The target was an acyl carrier protein from Gordonia, or possibly one domain of it: MEINKSDIRGILDKYGKLTVAAEEVSDDTDLFTVGLTSHATVNVMLGLEDLYDVEFPEEILKKSTFSSVNSLASALSTLVAAGV

The starting binder was an antibody Fv, made of heavy-chain and light-chain variable domains: VH: QVQLQQSDAELVKPGASVKISCKASGYTSPLRSVHWVKQKPEQGLEWIGYIEPRIDEIKYNEKFKGKATLTADKSSSTAYMQLNSLTSEDSAVYFCKMGARSYWGQGTTLTVSS VL: DIVMTQSQKFMSTSLGNRVSVTCKASQNILSAVAWFQQKPGQSPKTLIYSASNRYSGVPDRFTGSGSGTDFTLTINNVQSEDLAEYFCQQVYDEPRTFGGGTKLEIK

Here is the predicted structure of the unmutated complex.
């Protein structure tokens, strides 16, 4: 399965409470500089888990994992691949 | 492999309450998110709600608020759904489903009869 | 609530044929759709998640496609064991609503 960054942006728009639309955020922009909070990160995590039917293991529940669209896509790709 | 074992079928009178259990085994120790689904004979499926023990979060379909109460016991890896003030409209098969890997319980048939 | 519409309640086909079960969401739900198979007297079985990803153990003749509002479950080379009812469910927002189901009959 390929990770669709448009879907990641959709989840960020729904739960991330970003100060700008996620479509305006580059793949490498630090999401915490555009409004992502620790609380919103939990909701983003749960939204992505539901979408991809994965669970983020505790060892990757850290700021760097949620810092950008690219870091989220990388983590999800690993989790989806491990699930097969 | 993960298995979700639900409690046995129930036959109850209108006005009573029932508590259906859903015990997870063969997975990880921590209980994951558990969803509850209602299916009446020859009808579709209705999502009742979920409980997510990792963050103590419970969400209900508004239609079932006041009817259903979801709880979980992490130490026994068991989720529960209590249904209150039962009427014949509550007669159905109730499924639990664990989100990750989408494991389904076998279903618990509830019959509400006077 | 997001309404999931399966416009065909019944479908009939022959062994080896290709059938498509459709599901339409009342709003954009990204790819947040799962597909389930339910055989008579059994619990549902998850076939597809994230619109197009098969669960392990699901035959590759089952494929999912679509995003946004229009979703399709396609069964290629239909087999006798595919006699079942098929449901879509959105997992984008609460309540996590299901489609009304499509019963597949094999001639």
């Amino acid at each position: 399965m390929e990770i669709n960054k448009s879907d990641i942006r959709g989840i960020l728009d729904k739960y991330g409470k970003l100060t700008v639309a996620a479509e305006e955020v580059s793949d490498d922009t630090d999401l915490f500089t555009v409004g992502l909070t620790s609380h919103a990160t939990v909701n983003v995590m749960l939204g992505l888990e539901d979408l991809y039917d994965v669970e983020f293991p505790e060892e990757i529940l850290k700021k760097s994992t949620f810092s950008s669209v690219n870091s989220l896509a990388s983590a999800l790709s690993t989790l989806v691949a491990a699930g097969v | 492999q993960v298995q979700l074992q639900q409690s046995d079928a129930e036959l109850v009178k209108p006005g009573a309450s029932v508590k259906i259990s859903c015990k997870a085994s063969g997975y990880t120790s921590p209980l994951r998110s558990v969803h509850w689904v209602k299916q009446k004979p020859e009808q579709g499926l209705e999502w009742i709600g979920y409980i997510e023990p990792r963050i103590d979060e419970i969400k209900y379909n508004e239609k079932f608020k006041g009817k259903a109460t979801l709880t979980a016991d992490k130490s026994s890896s068991t989720a529960y759904m209590q249904l209150n003030s039962l009427t014949s409209e509550d007669s159905a098969v109730y499924f639990c489903k664990m989100g990750a890997r989408s494991y389904w319980g076998q279903g618990t048939t509830l019959t509400v009869s006077s | 609530d997001i309404v999931m519409t399966q416009s065909q309640k019944f479908m009939s086909t022959s062994l080896g044929n290709r059938v498509s079960v459709t599901c339409k969401a009342s709003q954009n739900i990204l790819s947040a759709v799962a597909w389930f198979q339910q055989k008579p007297g059994q619990s549902p079985k998850t076939l597809i998640y994230s619109a197009s990803n098969r669960y392990s153990g699901v035959p590759d003749r089952f494929t999912g496609s679509g995003s946004g509002t229009d979703f399709t479950l396609t069964i290629n080379n239909v087999q006798s064991e595919d006699l079942a009812e098929y449901f879509c469910q959105q997992v984008y927002d609460e309540p996590r609503t299901f489609g009304g189901g499509t019963k597949l009959e094999i001639k």

The site took in a helical stretch of the target bearing D7, G10, I11 and K14, another running from M45 to Y52, and the following loop from D53 to E58. It was rich in acidic side chains, including E49, D50, D53 and E55. Residues are numbered sequentially along each chain, without an antibody numbering scheme. Binding was never measured, and every structure and outcome below came from a structure prediction model.

## Trial 1: light-chain Y92D

Light-chain Y92, in CDR-L3, lay against target K14 and formed a backbone hydrogen bond with it. The prediction was that replacing it with aspartate would severely compromise binding. The mutant could not be placed reliably on the target. Although aspartate complements lysine in charge, it probably could not replace the broad surface of the ring. The starting binder remained the working design.

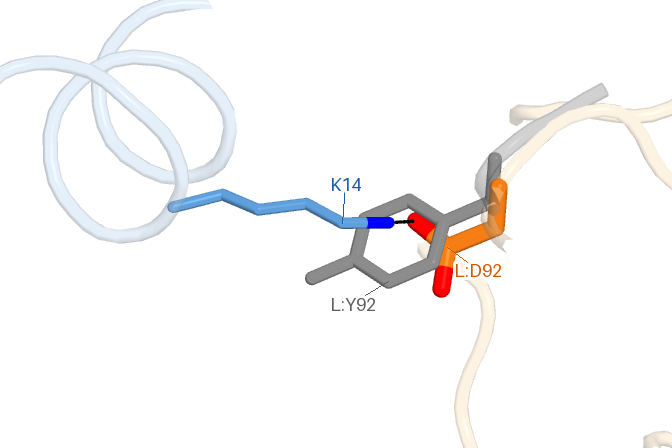
Light-chain Y92D near target K14, with the old side chain in gray, the new one in orange and target residues in blue. Throughout, dashed lines are the polar contacts of just the one model drawn; the text goes by what most predictions agree on, which may be fewer bonds.

## Trial 2: heavy-chain R54K and light-chain Y55N

Heavy-chain R54, in CDR-H2, formed a salt bridge with target E49, while light-chain Y55, in CDR-L2, grazed target D53. The binder carrying both mutations underperformed the working design in predicted binding and was set aside. Its position on the target was uncertain, so there were no dependable contacts to explain the loss or assign it to either mutation.

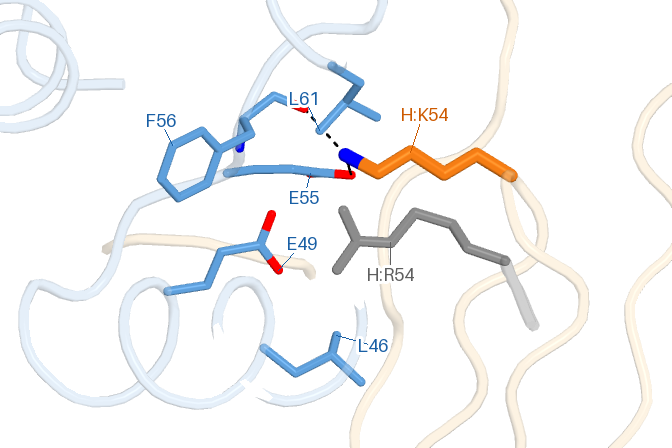
Heavy-chain R54K with target L46, E49, E55 and F56.

## Trial 3: heavy-chain R101Y and light-chain L30R

Heavy-chain R101, in CDR-H3, made a backbone hydrogen bond to target D53 and touched G83. Light-chain L30, in CDR-L1, covered target G10 and I11. According to the model, the pair likely diminished binding greatly, and it was dropped. Again no trustworthy complex emerged. Arginine may have suited leucine's nonpolar patch poorly, but its effect was not isolated.

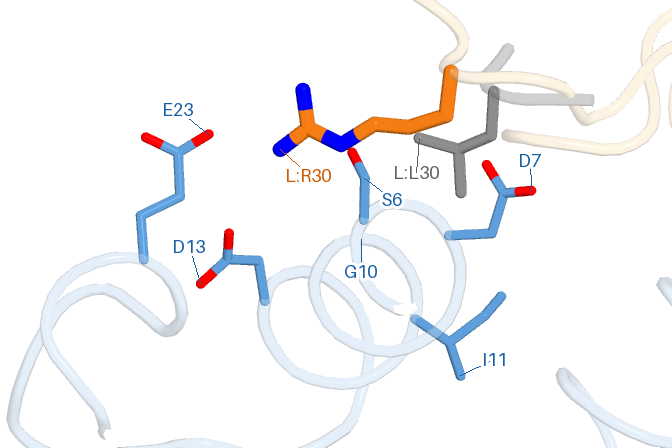
Light-chain L30R with target D7, G10 and I11.

## Trial 4: heavy-chain G99R

Heavy-chain G99, in CDR-H3, made only glancing contact with target D53. Under G99R, predicted affinity went up, and the mutant became the working design. The arginine lay along target E49 and formed salt bridges with E49 and D50, while heavy-chain A100 gained a backbone hydrogen bond to D53. A long, positive side chain apparently reached acids that glycine had left unpaired. However, heavy-chain E52 now sat near the like charge of E49.

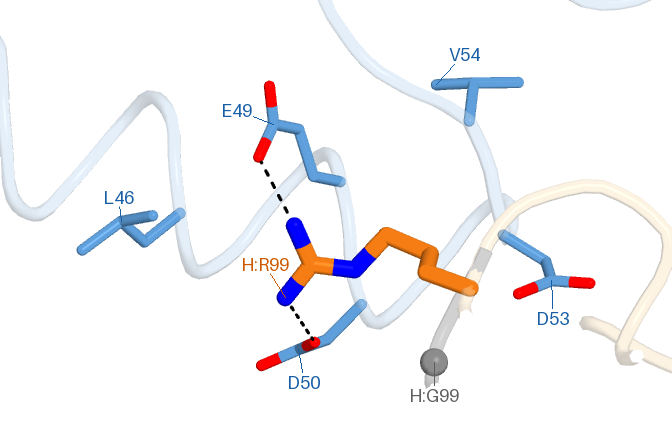
Heavy-chain G99R with target E49, D50, D53 and V54.

## Trial 5: heavy-chain E52Q and R101N

Heavy-chain E52, in CDR-H2, lay close to the negative charges of target E49 and E55, and heavy-chain R101 rested on target G83. The two mutations were evaluated together, and the predicted effect on binding was favorable. Both entered the working design.

Q52 hydrogen-bonded to E49 and E55, whereas N101 only brushed target D53. Heavy-chain S33 gained hydrogen bonds to E55, although heavy-chain R32 lost its salt bridge there. Exchanging a repelled carboxylate for an amide that donates hydrogen bonds was a plausible cause, but neither mutation was tested alone.

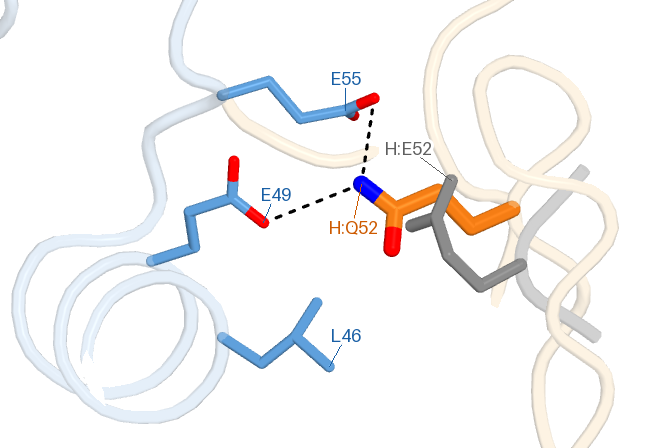
Heavy-chain E52Q with target L46, E49 and E55.

## Trial 6: heavy-chain R54K and light-chain Y55M

Heavy-chain R54 now paired with target E49 and hydrogen-bonded to the backbone of F56, while light-chain Y55 hydrogen-bonded to target D53. With these mutations, the model indicated, binding would probably be much weaker, so neither was kept. K54 lay against target E58 instead, M55 hardly reached D53, and heavy-chain S33 lost its bonds to E55. Lysine lacks arginine's branched set of donors and methionine lacks a hydroxyl, so either change could have contributed.

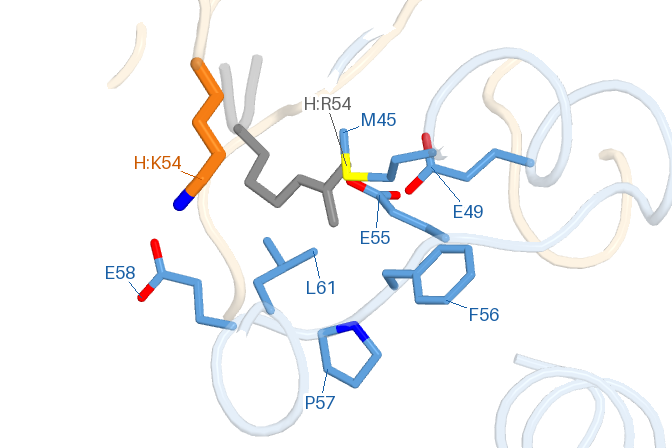
Heavy-chain R54K with target E49, E55, F56 and E58.

## Trial 7: heavy-chain I55F

Heavy-chain I55, in CDR-H2, rested against target L46. The phenylalanine variant fell short of the working design in modelled binding and was discarded. The ring touched both M45 and L46, but heavy-chain Q52 lost its hydrogen bond to E49 and its close fit against E55. The extra bulk may have disturbed the neighboring polar contacts.

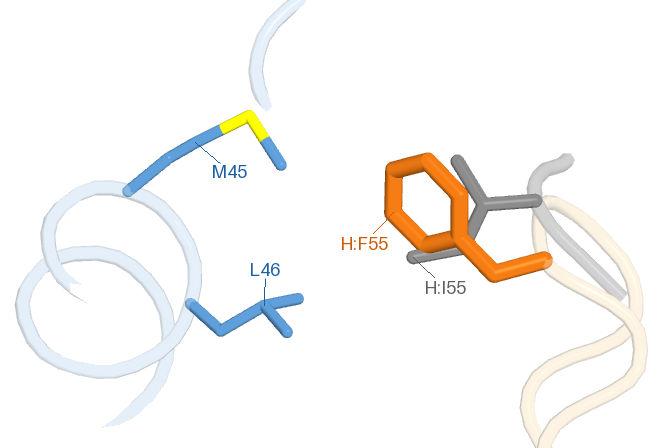
Heavy-chain I55F with target M45 and L46.

## Trial 8: light-chain L30G

Light-chain L30 still covered target G10 and I11. From what the model said, changing it to glycine likely reduced binding sharply, and the mutation was not retained. G30 merely skimmed target D7, and heavy-chain A100 lost its backbone bond to D53. Glycine in a target helix leaves a shallow hollow, which leucine had presumably filled while also meeting I11.

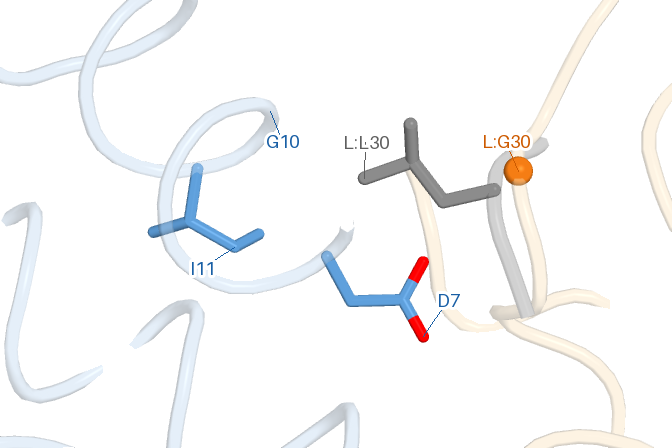
Light-chain L30G with target D7, G10 and I11.

## Trial 9: light-chain L30K

The same leucine, over target G10 and I11, was next changed to lysine. Under L30K, computed affinity dropped steeply, and leucine stayed. K30 kept contact with G10 but lost I11 and formed no salt bridge with nearby D7. Together with the glycine result, this suggested that the patch required a branched, nonpolar side chain.

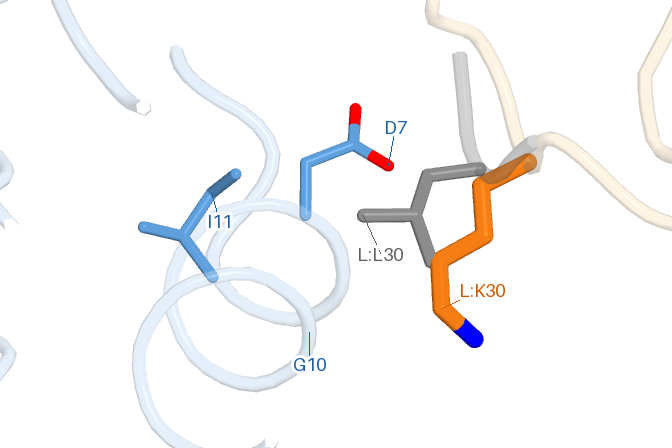
Light-chain L30K with target D7, G10 and I11.

## Trial 10: heavy-chain R99H

Heavy-chain R99 stretched along target E49, D53, V54 and E55 and made salt bridges with E49 and D50. Histidine was assessed in its place, and the call on predicted binding was unfavorable, so arginine remained. H99 retained only the contact with E55. Being shorter and mostly uncharged at neutral pH, it probably could neither reach nor neutralize the acidic pair.

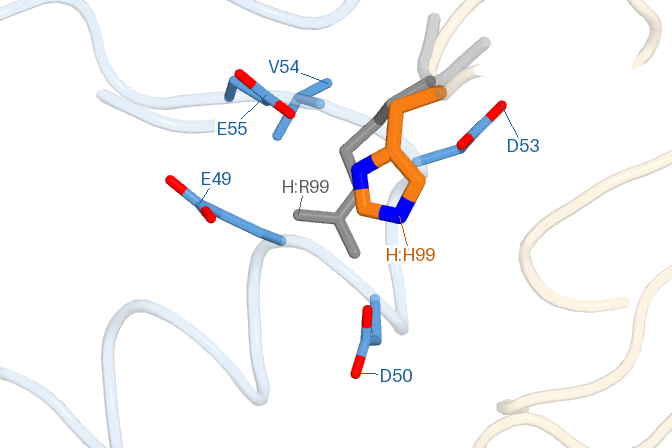
Heavy-chain R99H with target E49, D50, D53, V54 and E55.

## Trial 11: light-chain S31E and V91E

Light-chain S31, in CDR-L1, hydrogen-bonded to target D7 through both backbone and side chain. Light-chain V91, in CDR-L3, abutted target D50. If both became glutamate, binding was expected to suffer badly, and the pair was rejected. E31 sat beside D7 and E91 beside D50, while heavy-chain K97 lost a salt bridge with target D53. Charge repulsion was the likely reason, though each mutation's share was unknown.

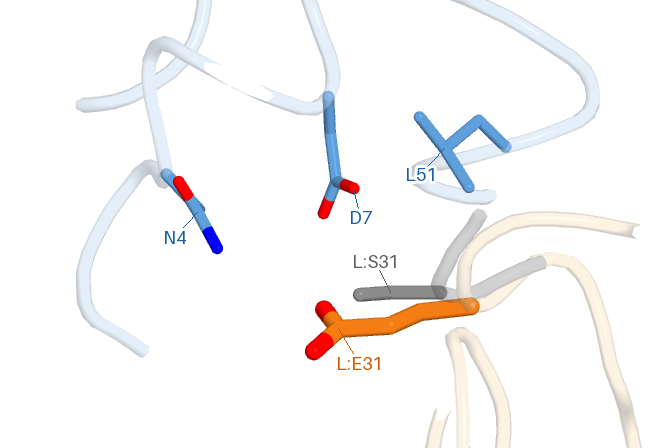
Light-chain S31E with target N4, D7 and L51.

## Trial 12: light-chain Y92N

Light-chain Y92 still flanked target K14 and bonded to it through the backbone. The asparagine variant was far inferior to the working design in predicted binding and went no further. The binder adopted a different pose, in which N92 had no consistent contact with the target. Neutral asparagine had fared poorly just as aspartate had, which pointed to loss of the ring as the shared cause.

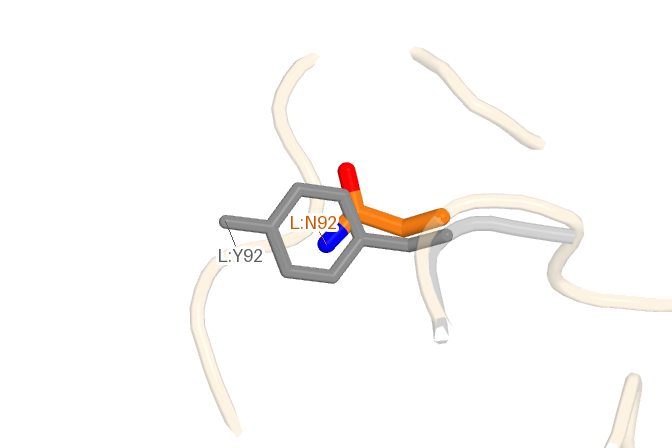
Light-chain Y92N, with the earlier binder superimposed on the new pose and no target residue near enough to draw.

## Trial 13: heavy-chain R32Y and R99V

Heavy-chain R32, in CDR-H1, leaned on target E55, and heavy-chain R99 bridged to target E49 and D50. By the model's account, the two mutations likely weakened binding considerably, and both were abandoned. Y32 still touched E55, and V99 touched D53, V54 and E55, but the salt bridges vanished, as did the heavy-chain A100 bond to D53. This agreed with the histidine result, although R32Y may have added to the loss.

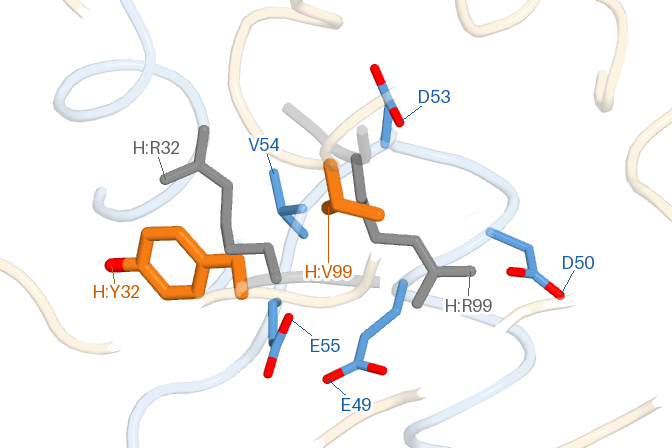
Heavy-chain R99V and R32Y with target E49, D50, D53, V54 and E55.

## Trial 14: heavy-chain Q52R and light-chain A32I

Heavy-chain Q52 hydrogen-bonded to target E49 and E55, and light-chain A32, in CDR-L1, just reached target L51. Under these mutations, modelled affinity fell by a wide margin, leaving the working design unchanged. Yet R52 formed salt bridges with both glutamates, and I32 pressed against L51. Light-chain L30 lost target I11, perhaps displaced by the larger I32, or R52 may have crowded the arginines already around E49. The contacts did not settle the cause.

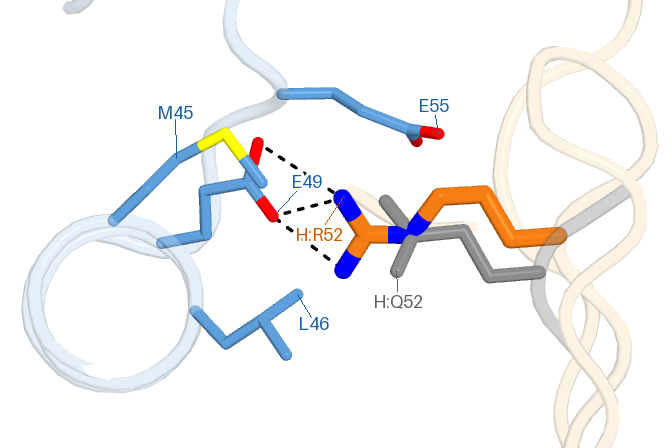
Heavy-chain Q52R with target M45, L46, E49 and E55.

## Trial 15: light-chain S31Y and Y49A

Light-chain S31 bonded to target D7, while light-chain Y49, a framework residue, lay against target Y52 and V80. When the pair was evaluated, its predicted effect on binding was strongly unfavorable, and it was not adopted. Y31 spread over target M1, D7, L51 and Y52, hydrogen-bonding to D7 and Y52. A49 touched only D53, and heavy-chain Q52 lost its bonds to E49 and E55. The new ring may have shifted the binder, or failed to compensate for the ring removed.

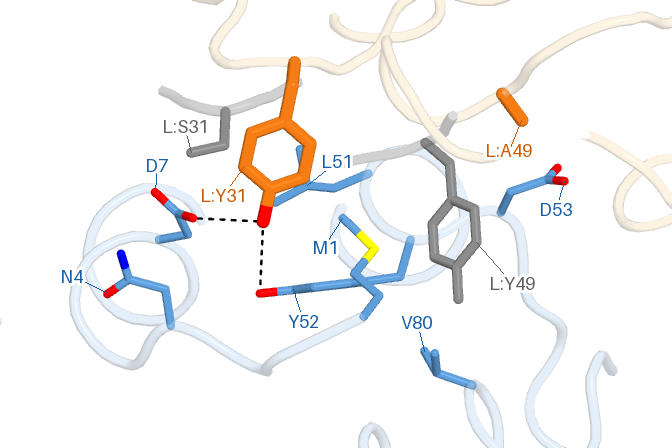
Light-chain S31Y and Y49A with target M1, D7, L51, Y52, D53 and V80.

## Trial 16: light-chain D93V

Light-chain D93, in CDR-L3, formed a salt bridge with target K14. If it were changed to valine, the model suggested, binding would be greatly impaired, so aspartate was retained. V93 scarcely met K14. Removing the carboxylate probably deprived this lysine of its charge partner on an otherwise acidic surface.

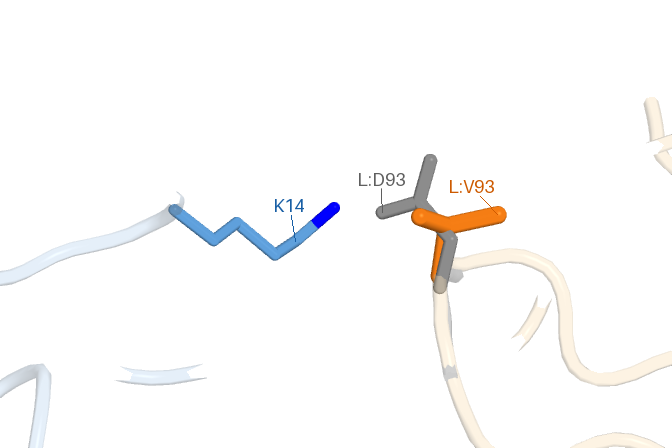
Light-chain D93V with target K14.

## Trial 17: light-chain E94Q

Light-chain E94, also in CDR-L3, had no persistent contact with the target. The binder carrying E94Q outperformed the working design in predicted binding and replaced it. Q94 made no lasting contact either, so the contacts did not explain the gain. Less negative charge near an acidic target may have helped at a distance.

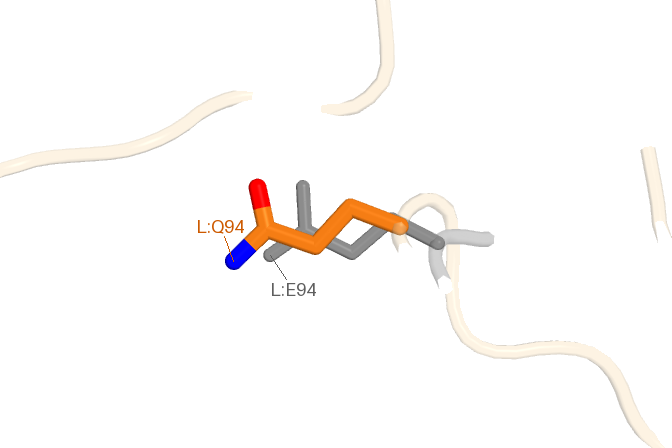
Light-chain E94Q, with no target residue near enough to draw.

## The final design

The best design carried heavy-chain E52Q, G99R and R101N and light-chain E94Q: VH: QVQLQQSDAELVKPGASVKISCKASGYTSPLRSVHWVKQKPEQGLEWIGYIQPRIDEIKYNEKFKGKATLTADKSSSTAYMQLNSLTSEDSAVYFCKMRANSYWGQGTTLTVSS VL: DIVMTQSQKFMSTSLGNRVSVTCKASQNILSAVAWFQQKPGQSPKTLIYSASNRYSGVPDRFTGSGSGTDFTLTINNVQSEDLAEYFCQQVYDQPRTFGGGTKLEIK

Its predicted binding was far better than that of the starting binder, and its interface was modelled with confidence.

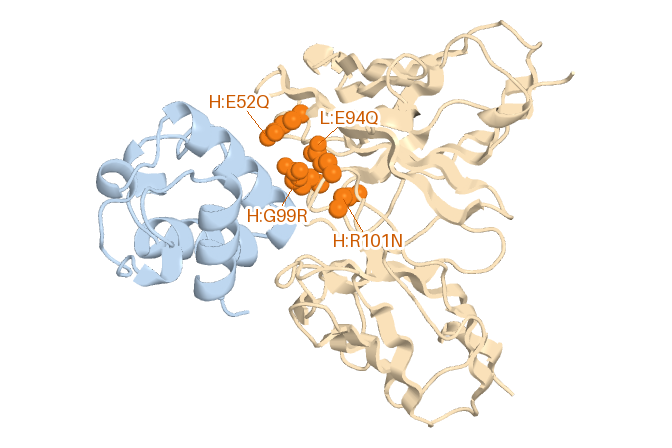
The whole final complex, with the target in pale blue, the binder in pale orange and side chains that differ from the start as orange spheres.

## What the predictions favored

At the target's acidic center, the predictions favored long, positive side chains, above all heavy-chain R99 reaching E49 and D50. Heavy-chain R54 and K97 and light-chain R96 supplied further salt bridges, to E49, D53 and D50 respectively. Neutral hydrogen-bond donors completed this region, with heavy-chain S33 and Q52 at E55 and light-chain Y55 at D53.

Along the target helix from D7 to K14, the predictions favored a branched, nonpolar light-chain L30 over G10 and I11, an aromatic light-chain Y92 beside K14, and an acidic light-chain D93 paired with that lysine. Light-chain S31 at target D7 and Y49 against target Y52 also remained, though they were varied only in combinations.

The predictions argued against placing acids beside the target's acids, shortening heavy-chain R99, or giving up the side chains at light-chain positions 30, 92 and 93. They also cautioned against added bulk, as at heavy-chain position 55, since new local contacts repeatedly came with the loss of established ones elsewhere.